# Shaping a nanobody against a YCII-related domain

The target is a YCII-related domain-containing protein from Actinomycetes.

Target sequence: MSHFAVELVYGPDRARLEEVRPAHREYAKRLAEEGVLLAGGPWADDSGAMLVYSATDVDELRGVLDADPYTPAGVIEKVTIREWTPRTGQWL

Starting nanobody, numbered sequentially rather than by an antibody scheme: DVQLVESGGGLVQPGGSLRLSCAASESISNIRLLAWYRQGPGEQRELVAVIFSRGFANYADSVKGRFTISRDNAKNMVYLLMSNLRPEDTAVYYCNRLGHKPWGQGTQVTVSS

Co-folded model of the target and the binder:
Amino acid sequence: MSHFAVELVYGPDRARLEEVRPAHREYAKRLAEEGVLLAGGPWADDSGAMLVYSATDVDELRGVLDADPYTPAGVIEKVTIREWTPRTGQWL
Amino acid sequence: DVQLVESGGGLVQPGGSLRLSCAASESISNIRLLAWYRQGPGEQRELVAVIFSRGFANYADSVKGRFTISRDNAKNMVYLLMSNLRPEDTAVYYCNRLGHKPWGQGTQVTVSS
């Protein structure tokens, strides 16, 4: 299992984002229950989100992101993915 | 690497049903997410359904209410039960670990009057 830090930048359609957000949150809840999403949430200004994933590789992670309701809704302007090693922290 | 082999496709009339099967070469008990995709003629491959290890499933809007994904971890099988089929469901169907390469050969479903 590898770990990935993901940053999302939301697009300009705030009404569509809020319309889809409940479905996204349900998906995120299920991913957390499966151990796929370790932590996640929007920035304080709601311009985007920071999320931490556990996946076998980046291809699986891309699939997980593509299945996120936000993605087909077209509300994500940018996705940044970086593999990282969680080492120290109260959440670990 | 686990290999996933699709089967059960065929020719079916509109309104008909089919069950697709996906046999895994290794245990799927530790695979958290499994999916069915499809690719129609001249189209990009699209996600159809995802099943989580604990049985929760998510579906593309175009198939919601008509298709059911399931998994049998003991038999290393994933299934897609398709009902009320329409001509636009015509595609090669693929079983996959959420877009993980390589893809299998797929199984052809043709819905024709």
């Amino acid at each position: 299992m590898s770990h990935f830090a993901v940053e999302l930048v939301y697009g300009p359609d705030r009404a569509r984002l809020e319309e889809v957000r409940p479905a996204h949150r349900e998906y995120a809840k299920r991913l957390a229950e499966e151990g796929v999403l370790l932590a996640g949430g929007p920035w304080a200004d709601d311009s985007g989100a920071m999320l931490v994933y556990s996946a076998t590789d980046v291809d699986e992670l891309r699939g997980v992101l593509d299945a996120d309701p936000y993605t087909p809704a077209g509300v994500i302007e940018k996705v940044t993915i970086r593999e990282w090693t969680p080492r120290t922290g109260q959440w670990l | 690497d686990v290999q996933l082999v699709e089967s059960g496709g065929g020719l079916v009339q509109p309104g008909g049903s089919l069950r697709l099967s996906c046999a895994a070469s290794e245990s799927i008990s530790n695979i958290r997410l499994l999916a069915w995709y499809r690719q129609g003629p001249g189209e990009q491959r699209e996600l159809v359904a995802v099943i989580f290890s604990r049985g929760f499933a998510n579906y593309a809007d175009s198939v919601k209410g008509r298709f059911t994904i399931s998994r049998d971890n003991a038999k290393n099988m994933v299934y897609l039960l398709m009902s009320n089929l329409r001509p636009e469901d015509t595609a090669v169907y693929y079983c996959n670990r959420l877009g993980h390469k390589p893809w299998g050969q797929g199984t052809q479903v043709t819905v024709s009057s």

All structures here are computer models, and the effects on binding are predicted from them rather than measured.

## The CDR loops and the target's helices

Round 1 makes three swaps in the starting nanobody, our first reference: L33->D, F56->W and L98->I. Together they are predicted to weaken binding greatly. In the reference, L33 grazes the target's L31, V36 and V64, F56 rests on target R30, and L98 meets target G63 and V64. The variant cannot be placed reliably at all. A charged aspartate beside hydrophobic residues is a plausible cause, though the swaps cannot be judged separately.

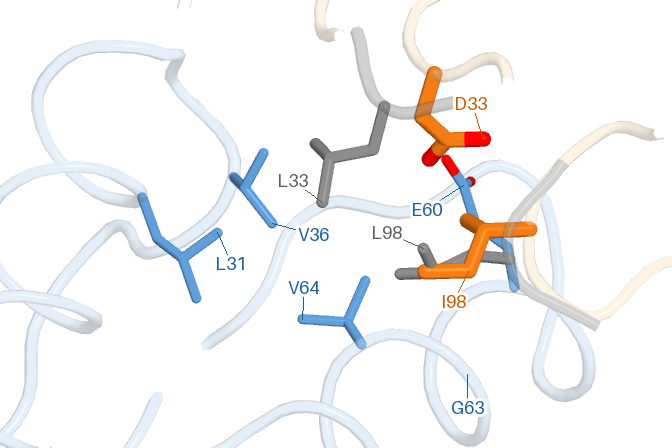
L98->I and L33->D near target L31, V36, G63 and V64, with old side chains in gray, new ones in orange and target residues in blue. In every panel, a dashed line is a polar contact in that particular model; the discussion ignores those that don't recur across predictions.

Round 2 tries F56->M in CDR2, and the predicted effect is negative. Methionine still lies against target R30, but the binder's S53 loses its backbone hydrogen bond to target E34, despite new contacts nearby. A flat ring may support this loop better than a flexible chain does. F56 stays.

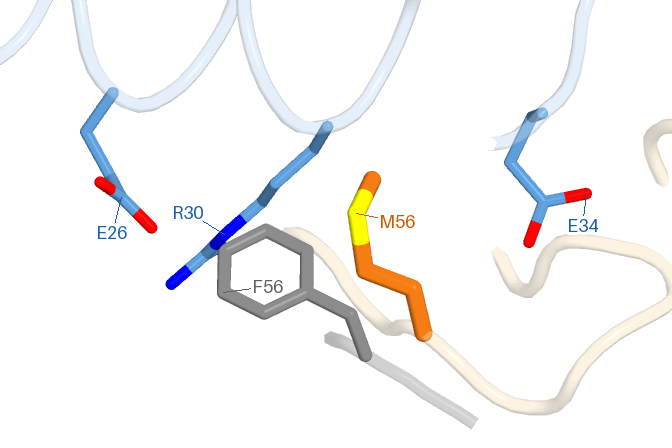
F56->M beside target E26, R30 and E34.

Round 3 tests L98->I alone, which is predicted to strengthen binding. Both isomers cover target G63 and V64, while the binder's H100 gains contacts with target D59 and E60. Isoleucine branches closer to the backbone, and that shape may seat CDR3 better along this helix. This design becomes the reference, and the result suggests that the trouble in round 1 lies with the other swaps.

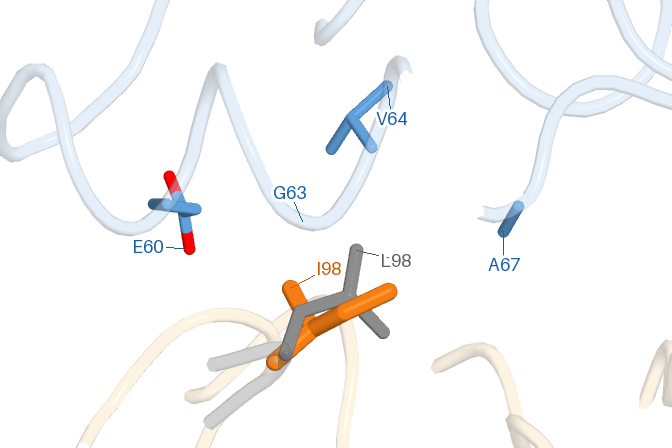
L98->I facing target E60, G63, V64 and A67.

Round 4, N30->G in CDR1, leaves predicted binding about the same. Neither asparagine nor glycine holds a lasting contact with the target, so removing the side chain appears to cost little. The reference keeps N30.

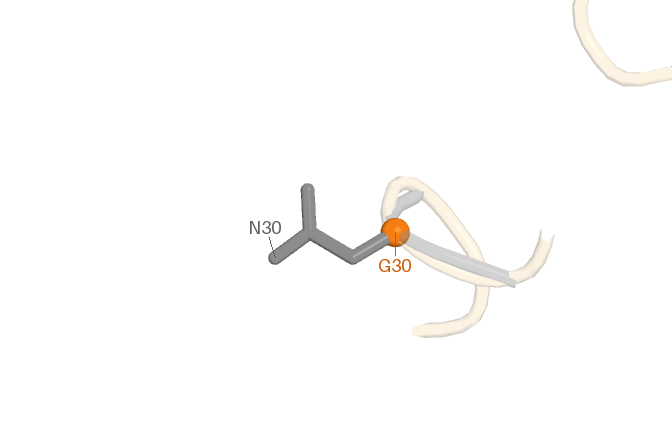
N30->G, with no target residue close enough to draw.

Round 5 combines F52->I, F56->M and I98->L, and is expected to reduce affinity sharply. F52 spans target Y27, R30, L31 and E34, whereas the smaller isoleucine reaches only E34. M56 touches target R30 and E34, and L98 keeps the same partners as I98, but CDR2 loses backbone hydrogen bonds with target E33 and E34. Two of these swaps are already unfavorable alone, and thinner coverage at 52 probably adds to the cost.

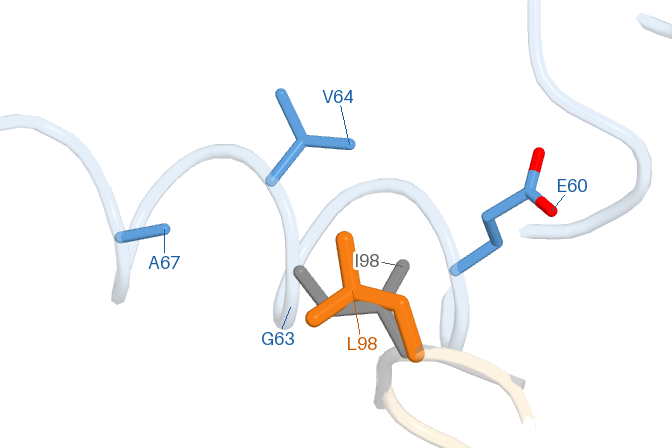
I98->L against target E60, G63, V64 and A67.

Round 6 tries F56->L, which is predicted to diminish binding. Leucine keeps the contact with target R30 and adds E33, yet over in CDR3, H100 lets go of target D57, D59 and E60. The local contacts do not explain that distant loss, but hydrophobicity alone seems insufficient at 56.

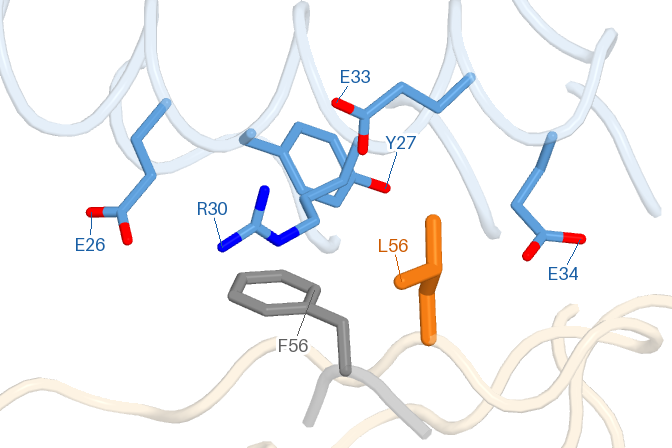
F56->L among target E26, Y27, R30, E33 and E34.

## Around the target's Y27, V64 and A67

Round 7 introduces N58->L in CDR2, and it is predicted to boost binding. The asparagine only skims target Y27, A67 and P69, while leucine settles against Y27 and A67. An aromatic ring and a methyl group offer a largely nonpolar surface, which likely suits leucine better than a polar amide. L58 joins I98 in the reference.

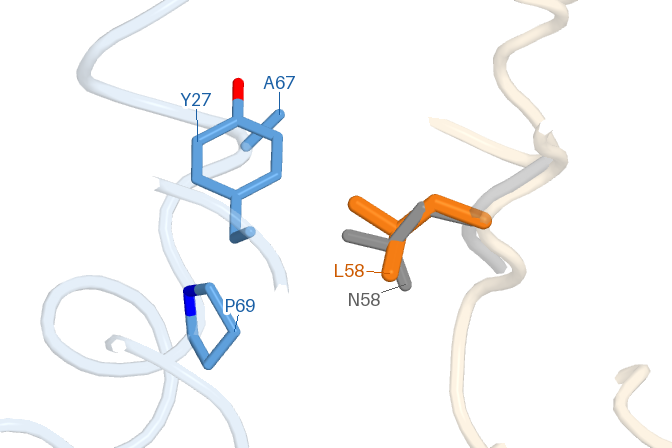
N58->L next to target Y27, A67 and P69.

Round 8 makes I98->F, and the nanobody is far less likely to bind, by the model. Where isoleucine sits against target G63 and V64, phenylalanine leaves the complex without a dependable arrangement. Glycine lets a neighbor approach the helix closely, so there may be too little room for a rigid ring.

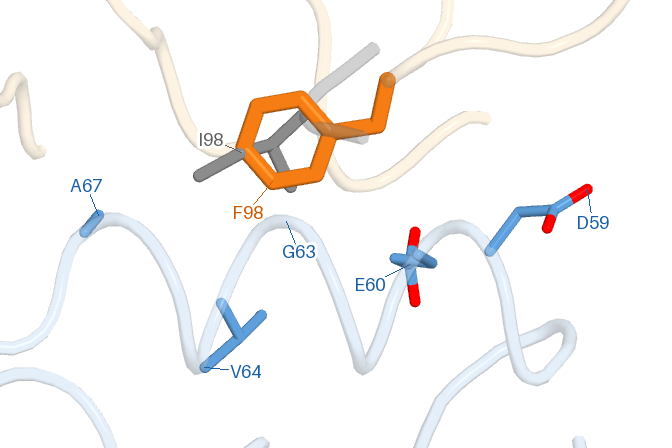
I98->F by target D59, E60, G63, V64 and A67.

Round 9 brings together L58->I, I98->L and H100->G, with a negative predicted effect. Positions 58 and 98 retain their partners, but glycine gives up histidine's hydrogen bond to target D57 and its contacts with D59 and E60. The salt bridge from the binder's R32 to target E60 also disappears. Losing histidine may matter, although the return to L98 could itself explain the decline.

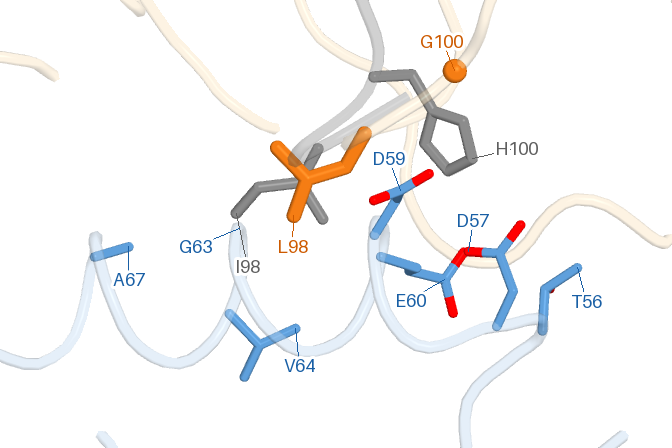
I98->L and H100->G along target D57, D59, E60, G63 and V64.

Round 10 tests I98->V, which is predicted to weaken binding severely. Valine is just one carbon smaller, yet it merely brushes target D59, E60 and G63. The binder shifts, and its R32 loses target V36, the hydrogen bond to the S54 backbone and the E60 salt bridge. Branching near the backbone is apparently not enough, and isoleucine's extra reach may help position the whole nanobody.

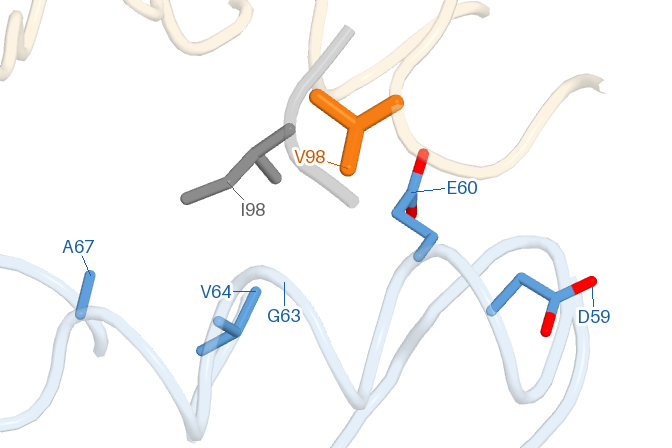
I98->V opposite target D59, E60, G63 and V64.

## CDR1 and CDR2 around the target's E34

Round 11 combines F52->D, F56->W and L58->Q, and predicted affinity is essentially unchanged. Aspartate keeps only target E34 from phenylalanine's broad footprint, putting like charges close together. Tryptophan adds target Y27 to the E26 and R30 that F56 now touches. Glutamine trades leucine's nonpolar contacts for a hydrogen bond to the target's A67 backbone and a contact with P69. Gains and losses may cancel, and the reference stands.

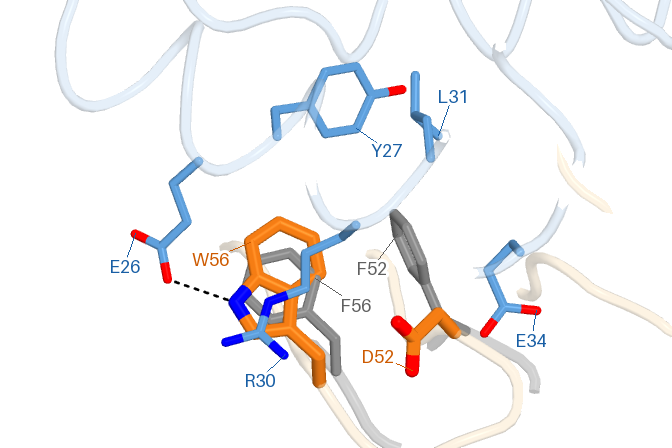
F52->D and F56->W near target E26, Y27, R30, L31 and E34.

Round 12 makes R32->Y in CDR1, and the predicted effect is strongly negative. Arginine touches target M1 and V36, donates hydrogen bonds to the backbone of G35 and S54, and pairs with the charge of E60. Tyrosine contacts target E34, V36, E60 and V64 and hydrogen-bonds to E60, but it lacks arginine's charge and multiple donors. CDR2 also loses hydrogen bonds to target E33 and E34, suggesting that R32 helps hold the neighboring loop in place.

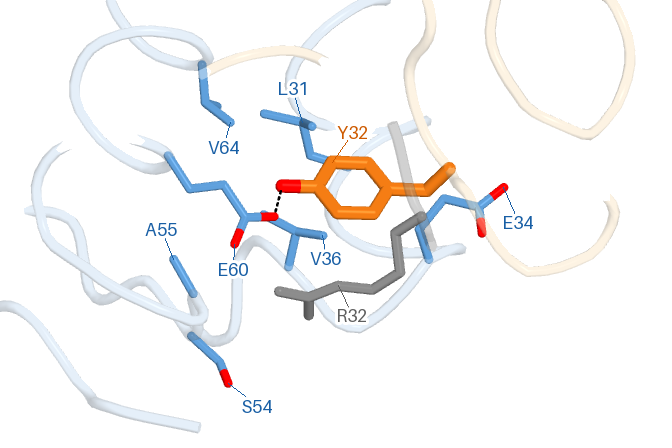
R32->Y amid target E34, V36, S54, E60 and V64.

Round 13 changes CDR2 with F52->M, R54->K and A57->T, a set expected to enhance affinity. Methionine preserves phenylalanine's reach across target Y27, R30, L31 and E34. Lysine keeps the backbone hydrogen bond to target E34 and leans on E33 instead of bonding to its backbone. Position 57 has no stable partner before or after. Meanwhile, the binder's L33 closes onto target L31 and V64, perhaps reflecting a snugger fit. No single swap can take the credit, and all three enter the reference.

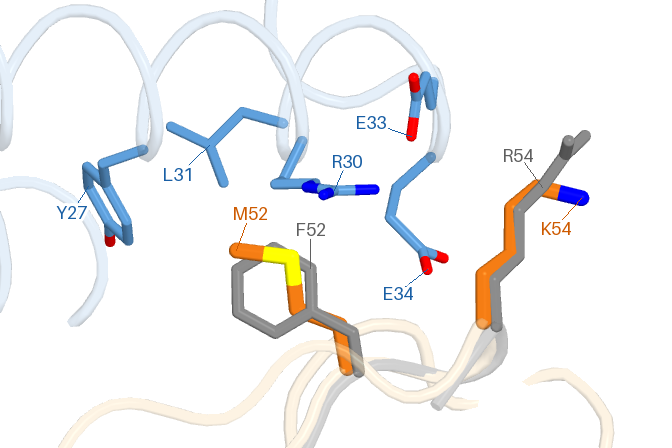
F52->M and R54->K beside target Y27, R30, L31, E33 and E34.

Round 14 tries F56->E, which is predicted to diminish binding greatly. Glutamate forms a salt bridge with target R30, but loses the ring's contact with E26 and sits near the negative E33. The binder's L33 also leaves target L31 and V64. Because acidic residues flank this target arginine, repulsion and lost packing probably outweigh the new charge pair.

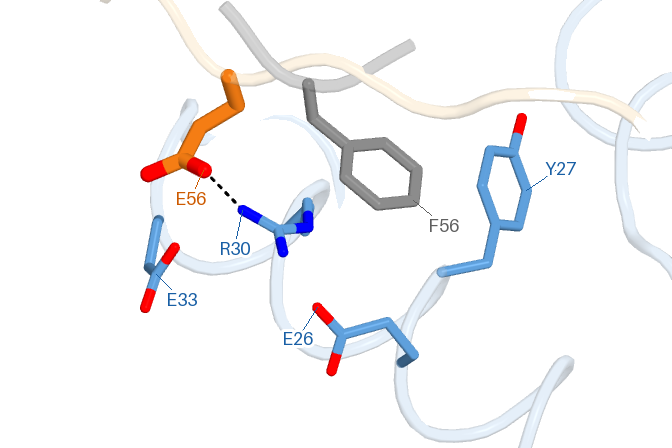
F56->E facing target E26, Y27, R30 and E33.

## The surface around the target's L31 and V64

Round 15 applies S53->T, L58->A and I98->M, making the design less likely to bind, by the model. Threonine keeps the backbone hydrogen bond to target E34 but loses the one from serine's side chain. Alanine falls short of target Y27 and A67, and methionine meets target E60 and G63 instead of G63 and V64. New hydrogen bonds elsewhere, including binder R97 to target T56, apparently do not compensate.

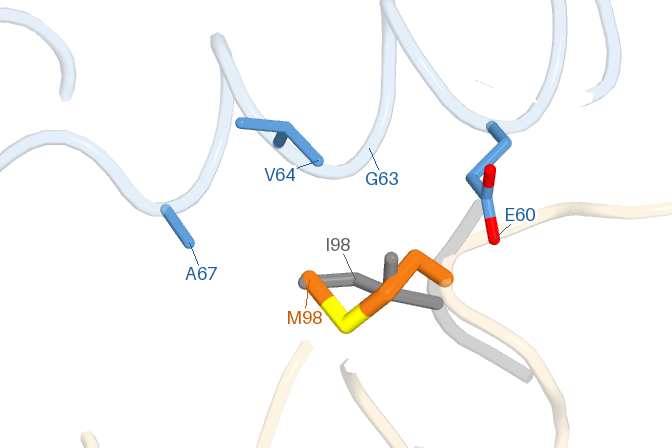
I98->M against target E60, G63, V64 and A67.

Round 16 tests L33->R, which is expected to reduce affinity drastically. Leucine nestles against target L31 and V64, whereas the arginine variant has no trustworthy docked position. Burying a long, charged side chain there is likely costly. With the aspartate of round 1, this suggests that the patch tolerates neither charge, although only arginine is tested alone.

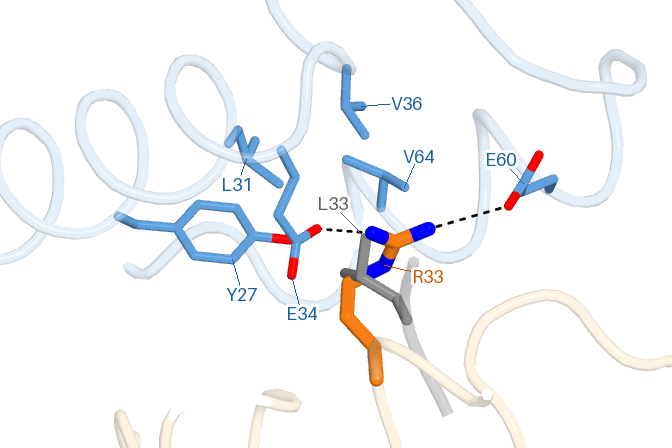
L33->R among target L31, E34, V36, E60 and V64.

Round 17 combines N30->G, F56->Y and I98->L, and is predicted to weaken binding. Position 30 still has no regular partner, tyrosine keeps the ring's contacts with target E26 and R30, and leucine still covers G63 and V64. However, binder L33 loses target V64, and binder H100 loses target D59. Round 3 makes L98 the natural suspect, leaving tyrosine's own effect unresolved.

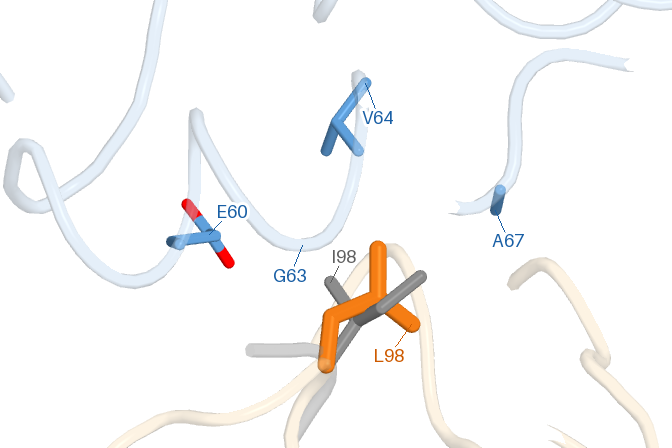
I98->L near target E60, G63, V64 and A67.

## What the interface asks of a binder

The best design is the reference from round 13. It carries F52->M, R54->K, A57->T, N58->L and L98->I, and is predicted to bind far better than the starting nanobody.

Final sequence: DVQLVESGGGLVQPGGSLRLSCAASESISNIRLLAWYRQGPGEQRELVAVIMSKGFTLYADSVKGRFTISRDNAKNMVYLLMSNLRPEDTAVYYCNRIGHKPWGQGTQVTVSS

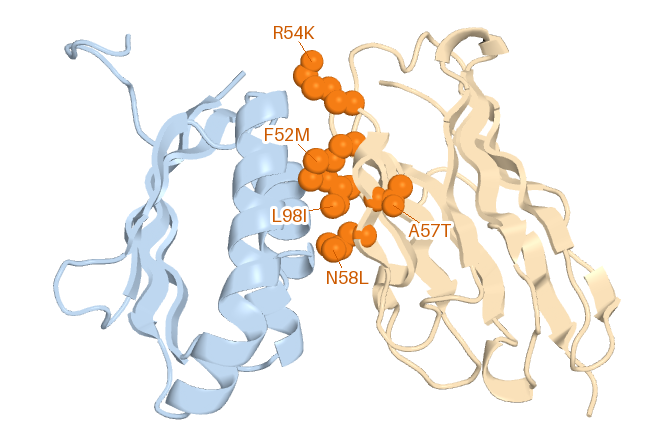
The whole final complex, with the target in pale blue, the binder in pale orange and side chains that differ from the start as orange spheres.

The predictions favor closely fitted hydrophobic side chains against the target's helices. Binder position 98 is especially selective, preferring isoleucine over target G63 and V64. Leucine suits position 33, against target L31 and V64, and position 58, against target Y27 and A67. At 52, methionine or phenylalanine spans target Y27, R30, L31 and E34. At 56, an aromatic ring over target R30 fares better than methionine or leucine.

Around that core, the favored designs keep polar partners for the target's acidic residues and exposed backbone. Arginine at 32 links target G35, S54 and E60, serine at 53 and the backbone of 54 hold target E34, and histidine at 100 reaches target D57.

The models argue against charge at 33, tyrosine in place of arginine at 32, glutamate at 56, and either valine or phenylalanine at 98. On this target, a new salt bridge or hydrogen bond is not enough to improve predicted binding when the surrounding fit suffers.